The target was a Pseudomonas protein containing a peptidase S24/S26A/S26B/S26C domain. Its site combined hydrophobic side chains and accessible backbone on several strands with neighbouring loops rich in acidic residues.

Target sequence: MPHAAATTPLANDPAMLQQNRLQSLDDLLGLQGTHTYIVRAHGDGMTGAGIHDSDLLVVDRSLLADAGEVVVAAVNGEPLIRRLDIIDGGFALLPANDRYPPIHIAEGDEMSIWGVVRWNLHRLAQPH

The binder was a nanobody, which started as: EVQLVESGGGLVQAGGSLRLFCAASGFTVSESIMAWLRQAPGKRREWVALILVSGATNYAKSVKDRFTISRDNAKNTVSLQMNSLKPEDTAIYFCAKVEFEDRVLRKSWGQGTQVTVSS

Predicted structure:
Amino acid sequence: MPHAAATTPLANDPAMLQQNRLQSLDDLLGLQGTHTYIVRAHGDGMTGAGIHDSDLLVVDRSLLADAGEVVVAAVNGEPLIRRLDIIDGGFALLPANDRYPPIHIAEGDEMSIWGVVRWNLHRLAQPH
Amino acid sequence: EVQLVESGGGLVQAGGSLRLFCAASGFTVSESIMAWLRQAPGKRREWVALILVSGATNYAKSVKDRFTISRDNAKNTVSLQMNSLKPEDTAIYFCAKVEFEDRVLRKSWGQGTQVTVSS
């Protein structure tokens, strides 16, 4: 039991398995908070970060956006999902897909940050 | 009420140094993103430097390694040390509080301080 299982993350103690089952998915993802929202991703701008079209995103609206975080944002009324960063003294929204250029926020642009993406739920099973 | 008062501008010869100061009231600078922007004659206002709540800093390419933004949380002030000044640094310099209001990025400005770099 300890020889191969000692390097494996699988829990084989029945009491430990029962304790792990007490943790709900709602608790893991923080879905019980009044500032947590589920939204659907559209587009392919963040595929390099593992976010694909039609993924479900767990978004926290209580967080202050900081550099390096993936955000649900709008620039001049256009919604998108990008990584917020600070480049050359200004704000930028970076894709995780080489097909798209960074969006540098000029002084006259309007940027809004709707929330910070904490998780994505990517469906692996193919529908028929 | 948020108020920002810039000072320390003036006339300086190229290669010289100036230190700008920004006195803030109505909010705590350590809890805000603070910035310096500048507007040269006939040009749009541009970002110069930012200091984040974490204390991380970022600079425009044109001023990197010459300018340093810093804050004094005890005095509730922000400063911009400007070294190796060039004539193209001539501008009105504005201190700004950067915040999200109703999820929109907003900037609150001071009146600005003139920096003139002679050749």
């Amino acid at each position: 039991m300890p020889h191969a299982a000692a390097t494996t993350p699988l829990a084989n103690d029945p009491a430990m398995l029962q304790q792990n089952r007490l943790q709900s998915l709602d608790d893991l993802l923080g879905l019980q908070g009044t500032h947590t929202y589920i939204v659907r991703a559209h587009g392919d701008g963040m595929t390099g970060a593992g976010i694909h079209d039609s993924d479900l995103l767990v978004v926290d609206r209580s967080l202050l956006a900081d550099a390096g975080e993936v955000v649900v944002a709008a620039v001049n009324g256009e919604p998108l999902i990008r990584r917020l960063d600070i480049i050359d003294g200004g704000f930028a929204l970076l894709p995780a897909n080489d097909r798209y250029p960074p969006i540098h926020i000029a002084e006259g642009d309007e940027m809004s940050i709707w929330g910070v993406v904490r998780w994505n739920l990517h469906r692996l099973a193919q529908p028929h | 009420e948020v108020q920002l008062v810039e000072s320390g501008g003036g006339l300086v010869q190229a290669g010289g140094s100036l230190r700008l100061f920004c006195a803030a009231s109505g909010f705590t600078v350590s809890e805000s993103i603070m910035a310096w922007l500048r507007q040269a004659p006939g040009k749009r206002r541009e970002w110069v430097a930012l200091i984040l709540v974490s204390g991380a800093t970022n600079y425009a390419k044109s001023v990197k390694d010459r300018f340093t933004i810093s804050r004094d949380n005890a005095k509730n002030t922000v400063s911009l040390q400007m070294n190796s000044l060039k004539p193209e640094d001539t501008a009105i310099y504005f201190c700004a509080k950067v915040e999200f209001e109703d999820r929109v990025l907003r900037k609150s400005w001071g009146q600005g301080t003139q920096v003139t770099v002679s050749s």

Numbering runs sequentially along each chain, without an antibody scheme. All structures and effects on binding described here were computed, not measured.

In the starting model, the binder's I33, W47, L50, V98 and L105 surrounded the target's F91. CDR2 hydrogen-bonded to the target backbone at I86, D88 and G89, while CDR3 paired with the target strand from M111 to I113. Each variant was built on the best design so far, called the reference, and compared with it.

I33L/L50H/F100Y/V104L was predicted to bind worse than the start. The binder's I33 and L50 had touched target F91, while its F100 and V104 lay along target residues E110 to I113. Histidine and tyrosine may have brought unwelcome polarity to hydrophobic contacts, but no reliable pose emerged to show it.

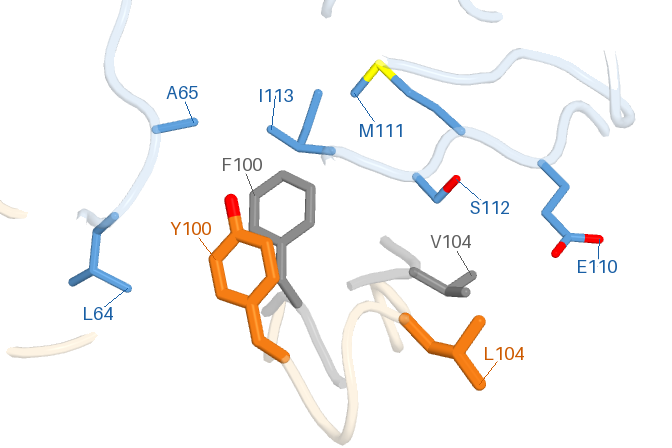
F100Y and V104L are overlaid on the reference pose near target E110 to I113, with old side chains in gray, new ones in orange and target residues in blue. These views use one predicted model apiece and draw its polar contacts as dashes; a bond that most other predictions lack is treated as absent in the text.

With L52M/R103I/K107N, computed binding went down. The binder's L52 had rested on target I86, R103 had leaned on target R61 and W114, and K107 had grazed target E107. The variant could not be placed confidently, leaving the cause open.

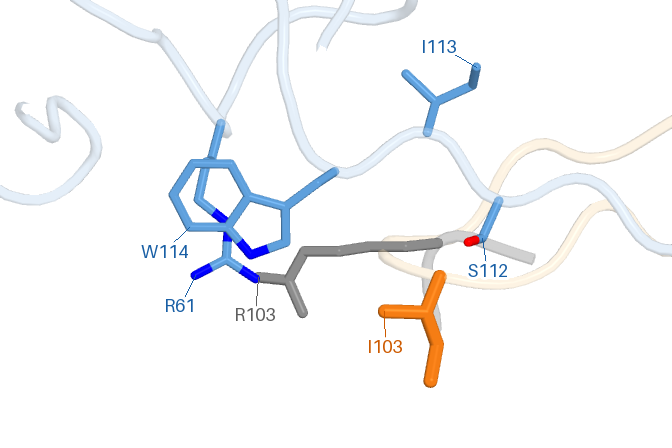
R103I is overlaid on the reference pose beside target R61, I113 and W114.

L52I/V98Y/F100V was predicted to be deleterious. Tyrosine might have crowded target F91, which V98 had touched, and valine might have covered less of target M111 and I113 than F100 did. Both ideas rest on the old contacts, since the new pose was uncertain.

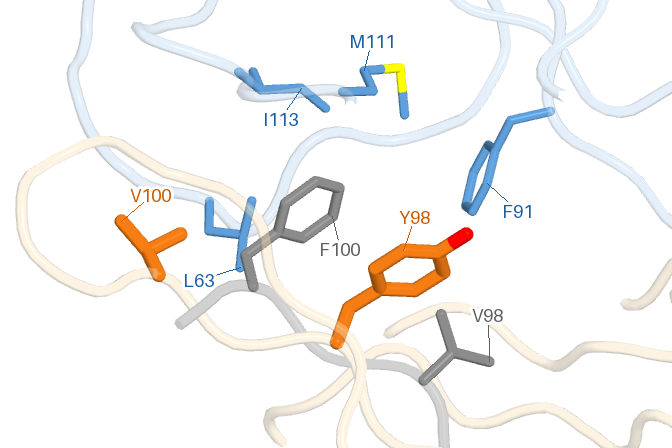
F100V and V98Y are shown with target F91, M111 and I113.

For N58D/Y59A/R103S/L105V, the predicted effect was negative. The binder's N58 had hydrogen-bonded to the target backbone, and aspartate lacks its side-chain donor. Valine also shortened a side chain that had reached target F91 and M111. Either could have mattered, though there was no dependable pose to check.

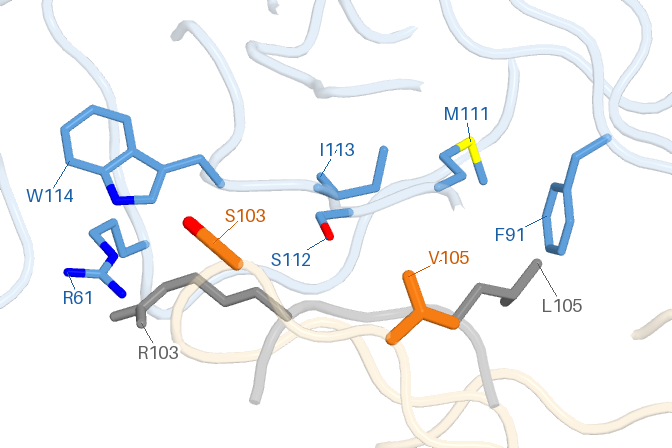
R103S and L105V appear with target R61, F91, M111 and W114.

R103G/L105M was predicted to bind better, and it became the reference. In CDR3, glycine gave up the arginine's packing against target R61 and W114 but kept the backbone hydrogen bond to target I113. It also removed a positive charge from beside R61, plausibly relieving repulsion. Methionine preserved the leucine's contacts with target F91 and M111, including the backbone bond to M111. Elsewhere, the binder's L37 gained contact with target E107 and its L50 with target G90, while its V104 lost target E110. The two substitutions' contributions could not be separated.

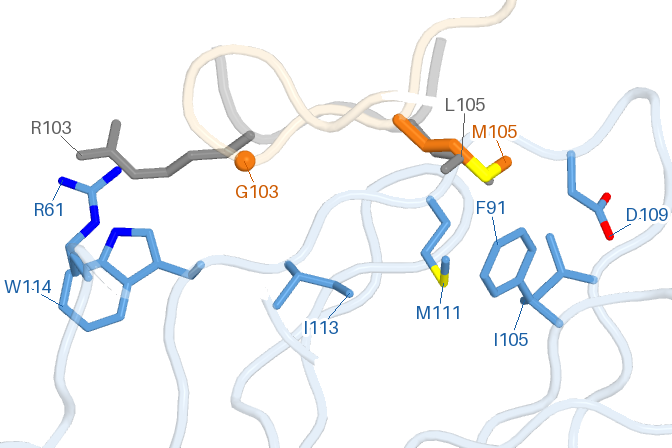
R103G and L105M are shown among target R61, F91, M111 and I113.

V53P/V98I/V104T was predicted to be neutral and was not kept. Binder position 53 had no stable contact before or after, and I98 met target F91 as valine had. The threonine exchanged packing against target S112 for a hydrogen bond to it, with no net benefit in this combination.

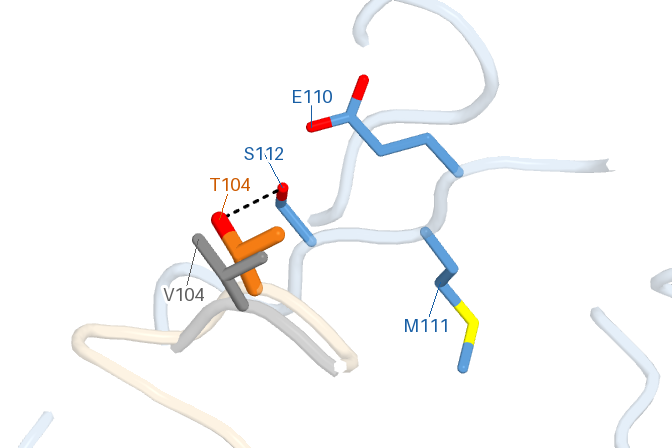
V104T is shown beside target E110, M111 and S112.

With T28P/I33P/V104T, computed binding went up, and all three were carried forward. The binder's T104 again hydrogen-bonded to target S112, and this time also touched target E110. In CDR1, position 28 stayed off the interface and P33 gave up the isoleucine's contact with target F91. The binder's L52 now reached F91 and its W47 reached target A106, while its L50 and N58 stopped packing against target G89. Since V104T had also been in the neutral variant, the prolines may have helped by shaping CDR1, although neither was tested alone.

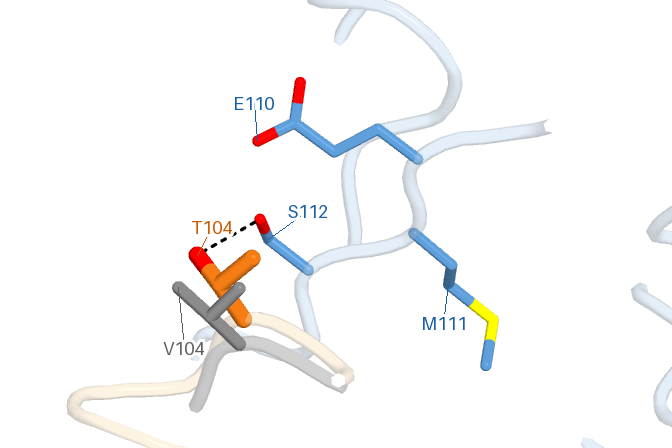
V104T appears against target E110, M111 and S112.

E31T/A56R/E99S/T104R was predicted to be beneficial and became the reference. In CDR2, A56 had only brushed target I86, whereas arginine lay against it and formed a salt bridge with target D85. The binder's R104 lost the threonine's contact with target E110 and its bond to S112, only skimming the strand. Binder positions 31 and 99 made no lasting contact in either form. The salt bridge is a tempting explanation, but every substitution here made the binder more positive, which may have suited this acidic site.

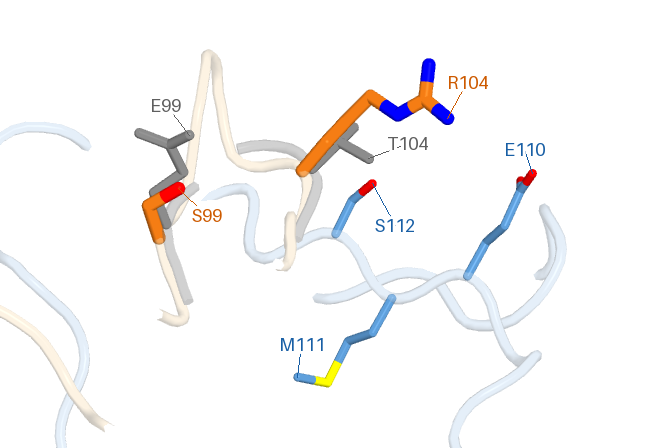
T104R and E99S are shown with target E110, M111 and S112.

P28T/L52R was predicted to bind far worse. Binder position 28 had been off the interface, but L52 had touched both I86 and F91 of the target. A charge between those hydrophobic side chains seems the likelier culprit, though the variant had no trustworthy pose.

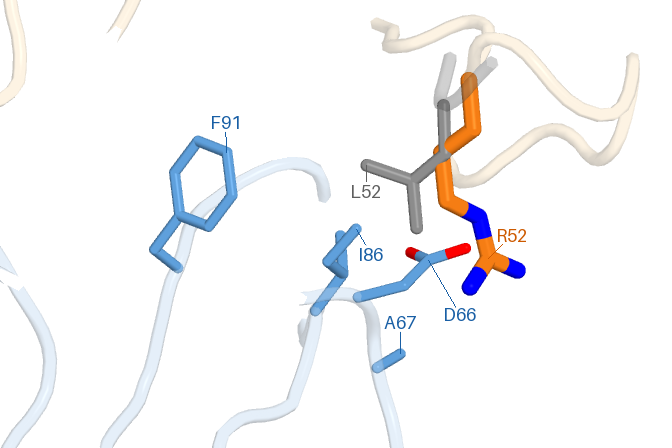
L52R is shown near target D66, A67, I86 and F91.

G103F/R104E had a strongly negative predicted effect. The binder's G103 had bonded to target I113 through its backbone, with R104 lightly touching the same strand. The new arrangement was unresolved, but a bulky ring could have disturbed that pairing, and glutamate could have been repelled by target E110.

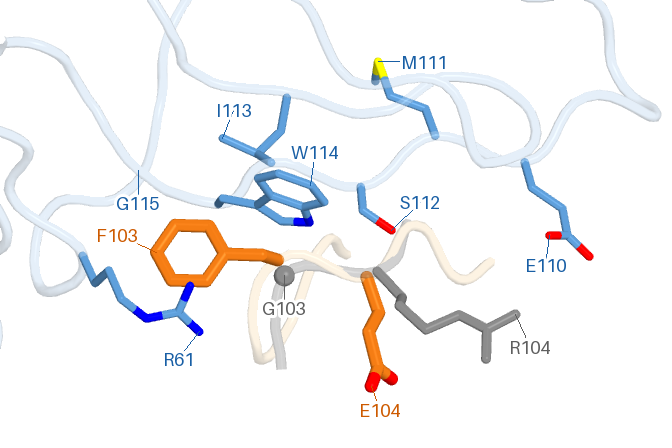
G103F and R104E are laid onto the reference pose near target R61, E110, S112 and I113.

With N58F/V98Y/F100I, computed binding fell sharply. Phenylalanine could not supply the hydrogen bonds that N58 had made to the target backbone at I86, D88 and G89. The other substitutions reshaped side chains facing target F91, M111 and I113. Without a confident model, the blame could not be divided.

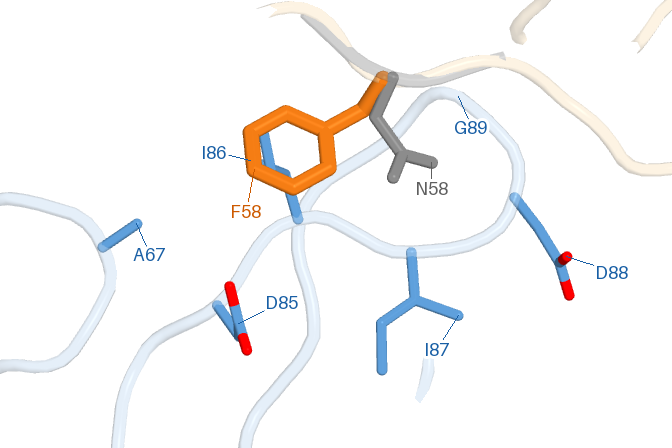
N58F is overlaid on the reference pose beside target D85 to G89.

S54N/G103R/R104T/M105Q was predicted to be strongly deleterious. The binder's S54 and R104 had made only glancing contacts. More plausibly, restoring R103 revived repulsion with target R61, or glutamine was too polar to replace methionine against target F91 and M111. The new contacts could not be established.

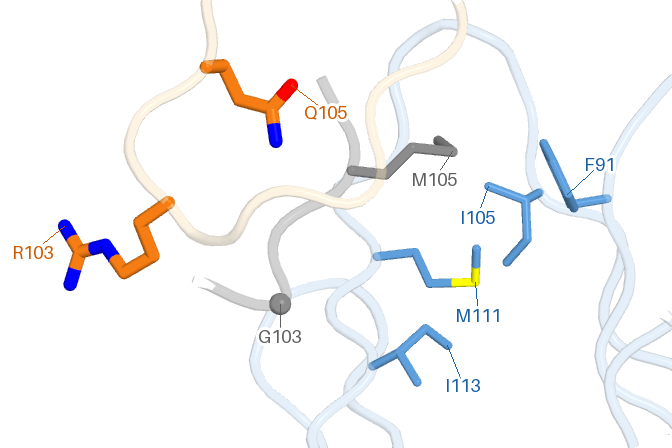
M105Q and G103R are placed on the reference pose with target F91, I105, M111 and I113.

F100I/G103K was predicted to bind much worse. Isoleucine removed the ring that had covered target M111 and I113, and lysine returned a positive charge to the vicinity of target R61. Either might explain the loss, but the pose was too uncertain to tell.

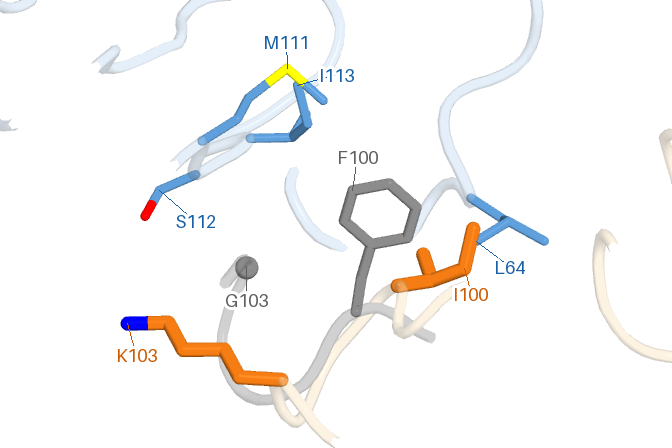
G103K and F100I are overlaid on the reference pose near target L64, M111 and I113.

For L50G/V98L, the predicted effect was strongly negative. The binder's L50 had spanned target I86, G90 and F91, and V98 had also met F91. No convincing pose was found, but glycine probably left a hollow that a larger residue at 98 could not make up for.

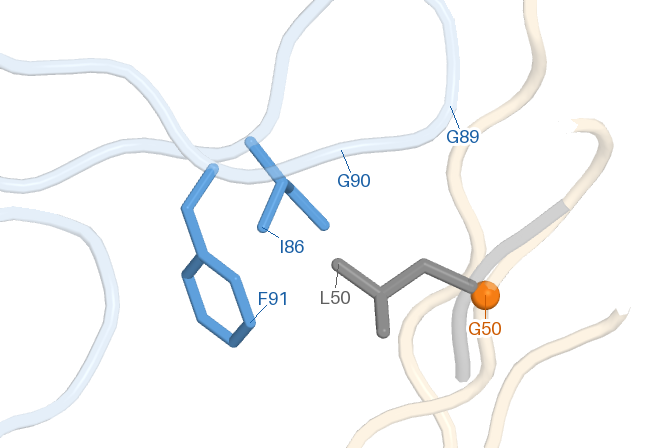
L50G is laid onto the reference pose beside target I86, G89, G90 and F91.

L52I/Y59F/F100E/G103L sent computed binding steeply down. The binder's Y59 and G103 had bonded to the target through backbone atoms, which their replacements retained. Glutamate in place of F100, facing the target's hydrophobic M111 and I113, looked the clearest mismatch, although no reliable structure confirmed it.

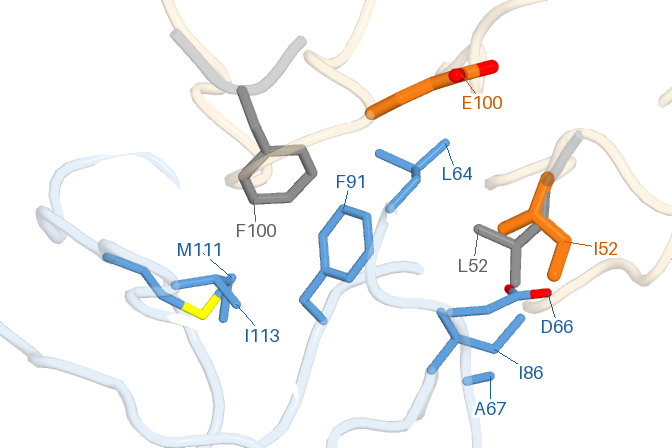
L52I and F100E are overlaid on the reference pose with target I86, F91, M111 and I113.

V98M/K107N was predicted to bind far worse. In the reference, the binder's K107 lay against target E107 and hydrogen-bonded to its backbone. The shorter, uncharged asparagine may have fallen short, and methionine may have fitted poorly where V98 met target F91. The variant's placement remained uncertain.

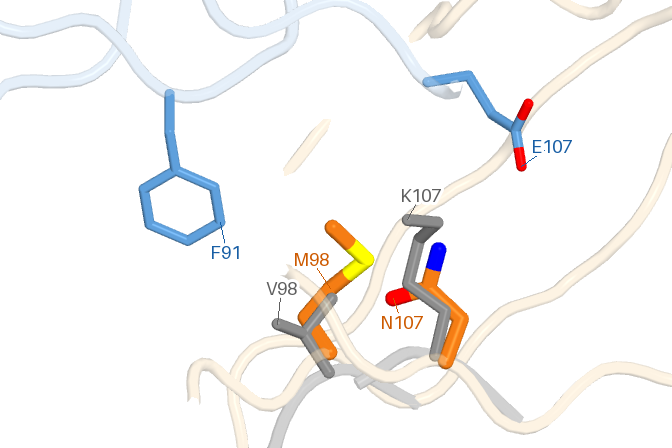
V98M and K107N are placed on the reference pose beside target F91 and E107.

L50G/N58Y/Y59R was predicted to be highly deleterious. All three CDR2 residues had engaged the target between I86 and F91, through packing or hydrogen bonds to its backbone. Losing both the leucine and the compact amide probably undermined that grip, though the new contacts were undetermined.

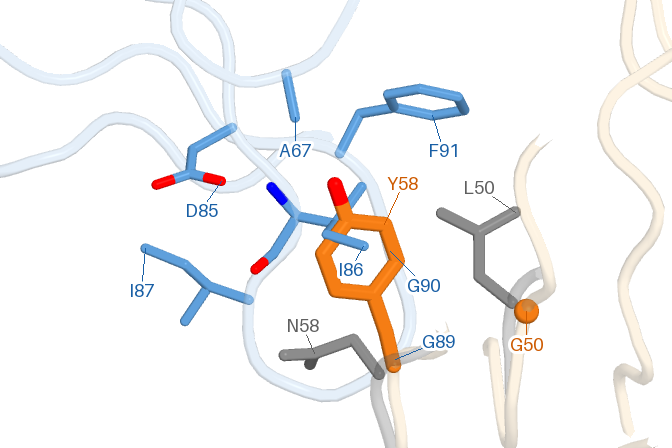
N58Y and L50G are overlaid on the reference pose near target I86, I87, G89 and F91.

With L52R/R56F/R104K/M105F, computed binding dropped greatly. The substitutions removed the salt-bridge partner of target D85, again put arginine where leucine had met target I86 and F91, and replaced the flexible methionine facing target F91 and M111 with a rigid ring. No secure pose showed which mattered most.

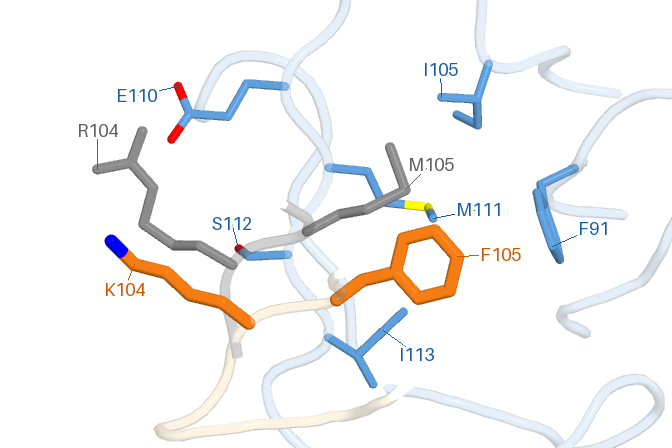
M105F and R104K are shown with target F91, I105, E110 and M111.

The best design overall carried T28P/E31T/I33P/A56R/E99S/R103G/V104R/L105M. It was predicted to bind far better than the start, with moderate confidence in its modelled interface.

Final sequence: EVQLVESGGGLVQAGGSLRLFCAASGFPVSTSPMAWLRQAPGKRREWVALILVSGRTNYAKSVKDRFTISRDNAKNTVSLQMNSLKPEDTAIYFCAKVSFEDGRMRKSWGQGTQVTVSS

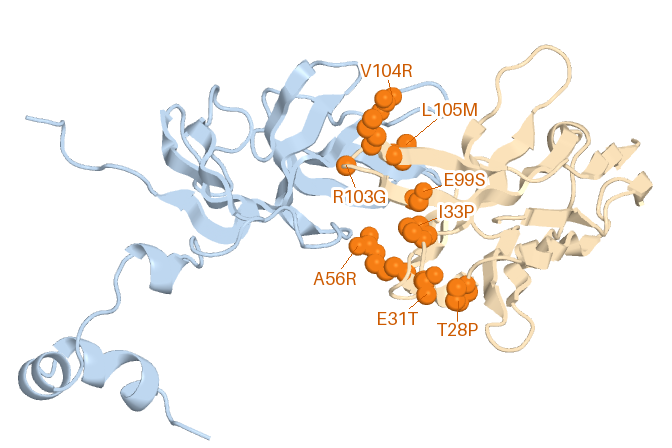
The whole final complex is shown with the target in pale blue, the binder in pale orange and the side chains that differ from the start as orange spheres.

For this target, the predictions favor a hydrophobic centre flanked by backbone hydrogen bonds. The binder's W47, L50, L52, V98 and M105 enclose target F91, with an aromatic F100 covering target M111 and I113. On one side, the amide of binder N58 and the backbone of Y59 hold the target's I86 to G89 stretch. On the other, binder G103 and M105 pair with the target strand. Binder L37, R45, K107 and W109 gather around target E107.

At the rim, the predictions favor positive charge near the target's acids, notably binder R56 opposite target D85, but glycine at binder 103, near target R61. Binder position 104 accepts valine, threonine or arginine. Because substitutions always came in groups, these preferences are inferences. The changes to avoid appear to be charged or polar residues at binder positions 50, 52, 100 and 105, loss of the side chain at 50 or the ring at 100, replacement of N58, and large side chains at 98 or 103.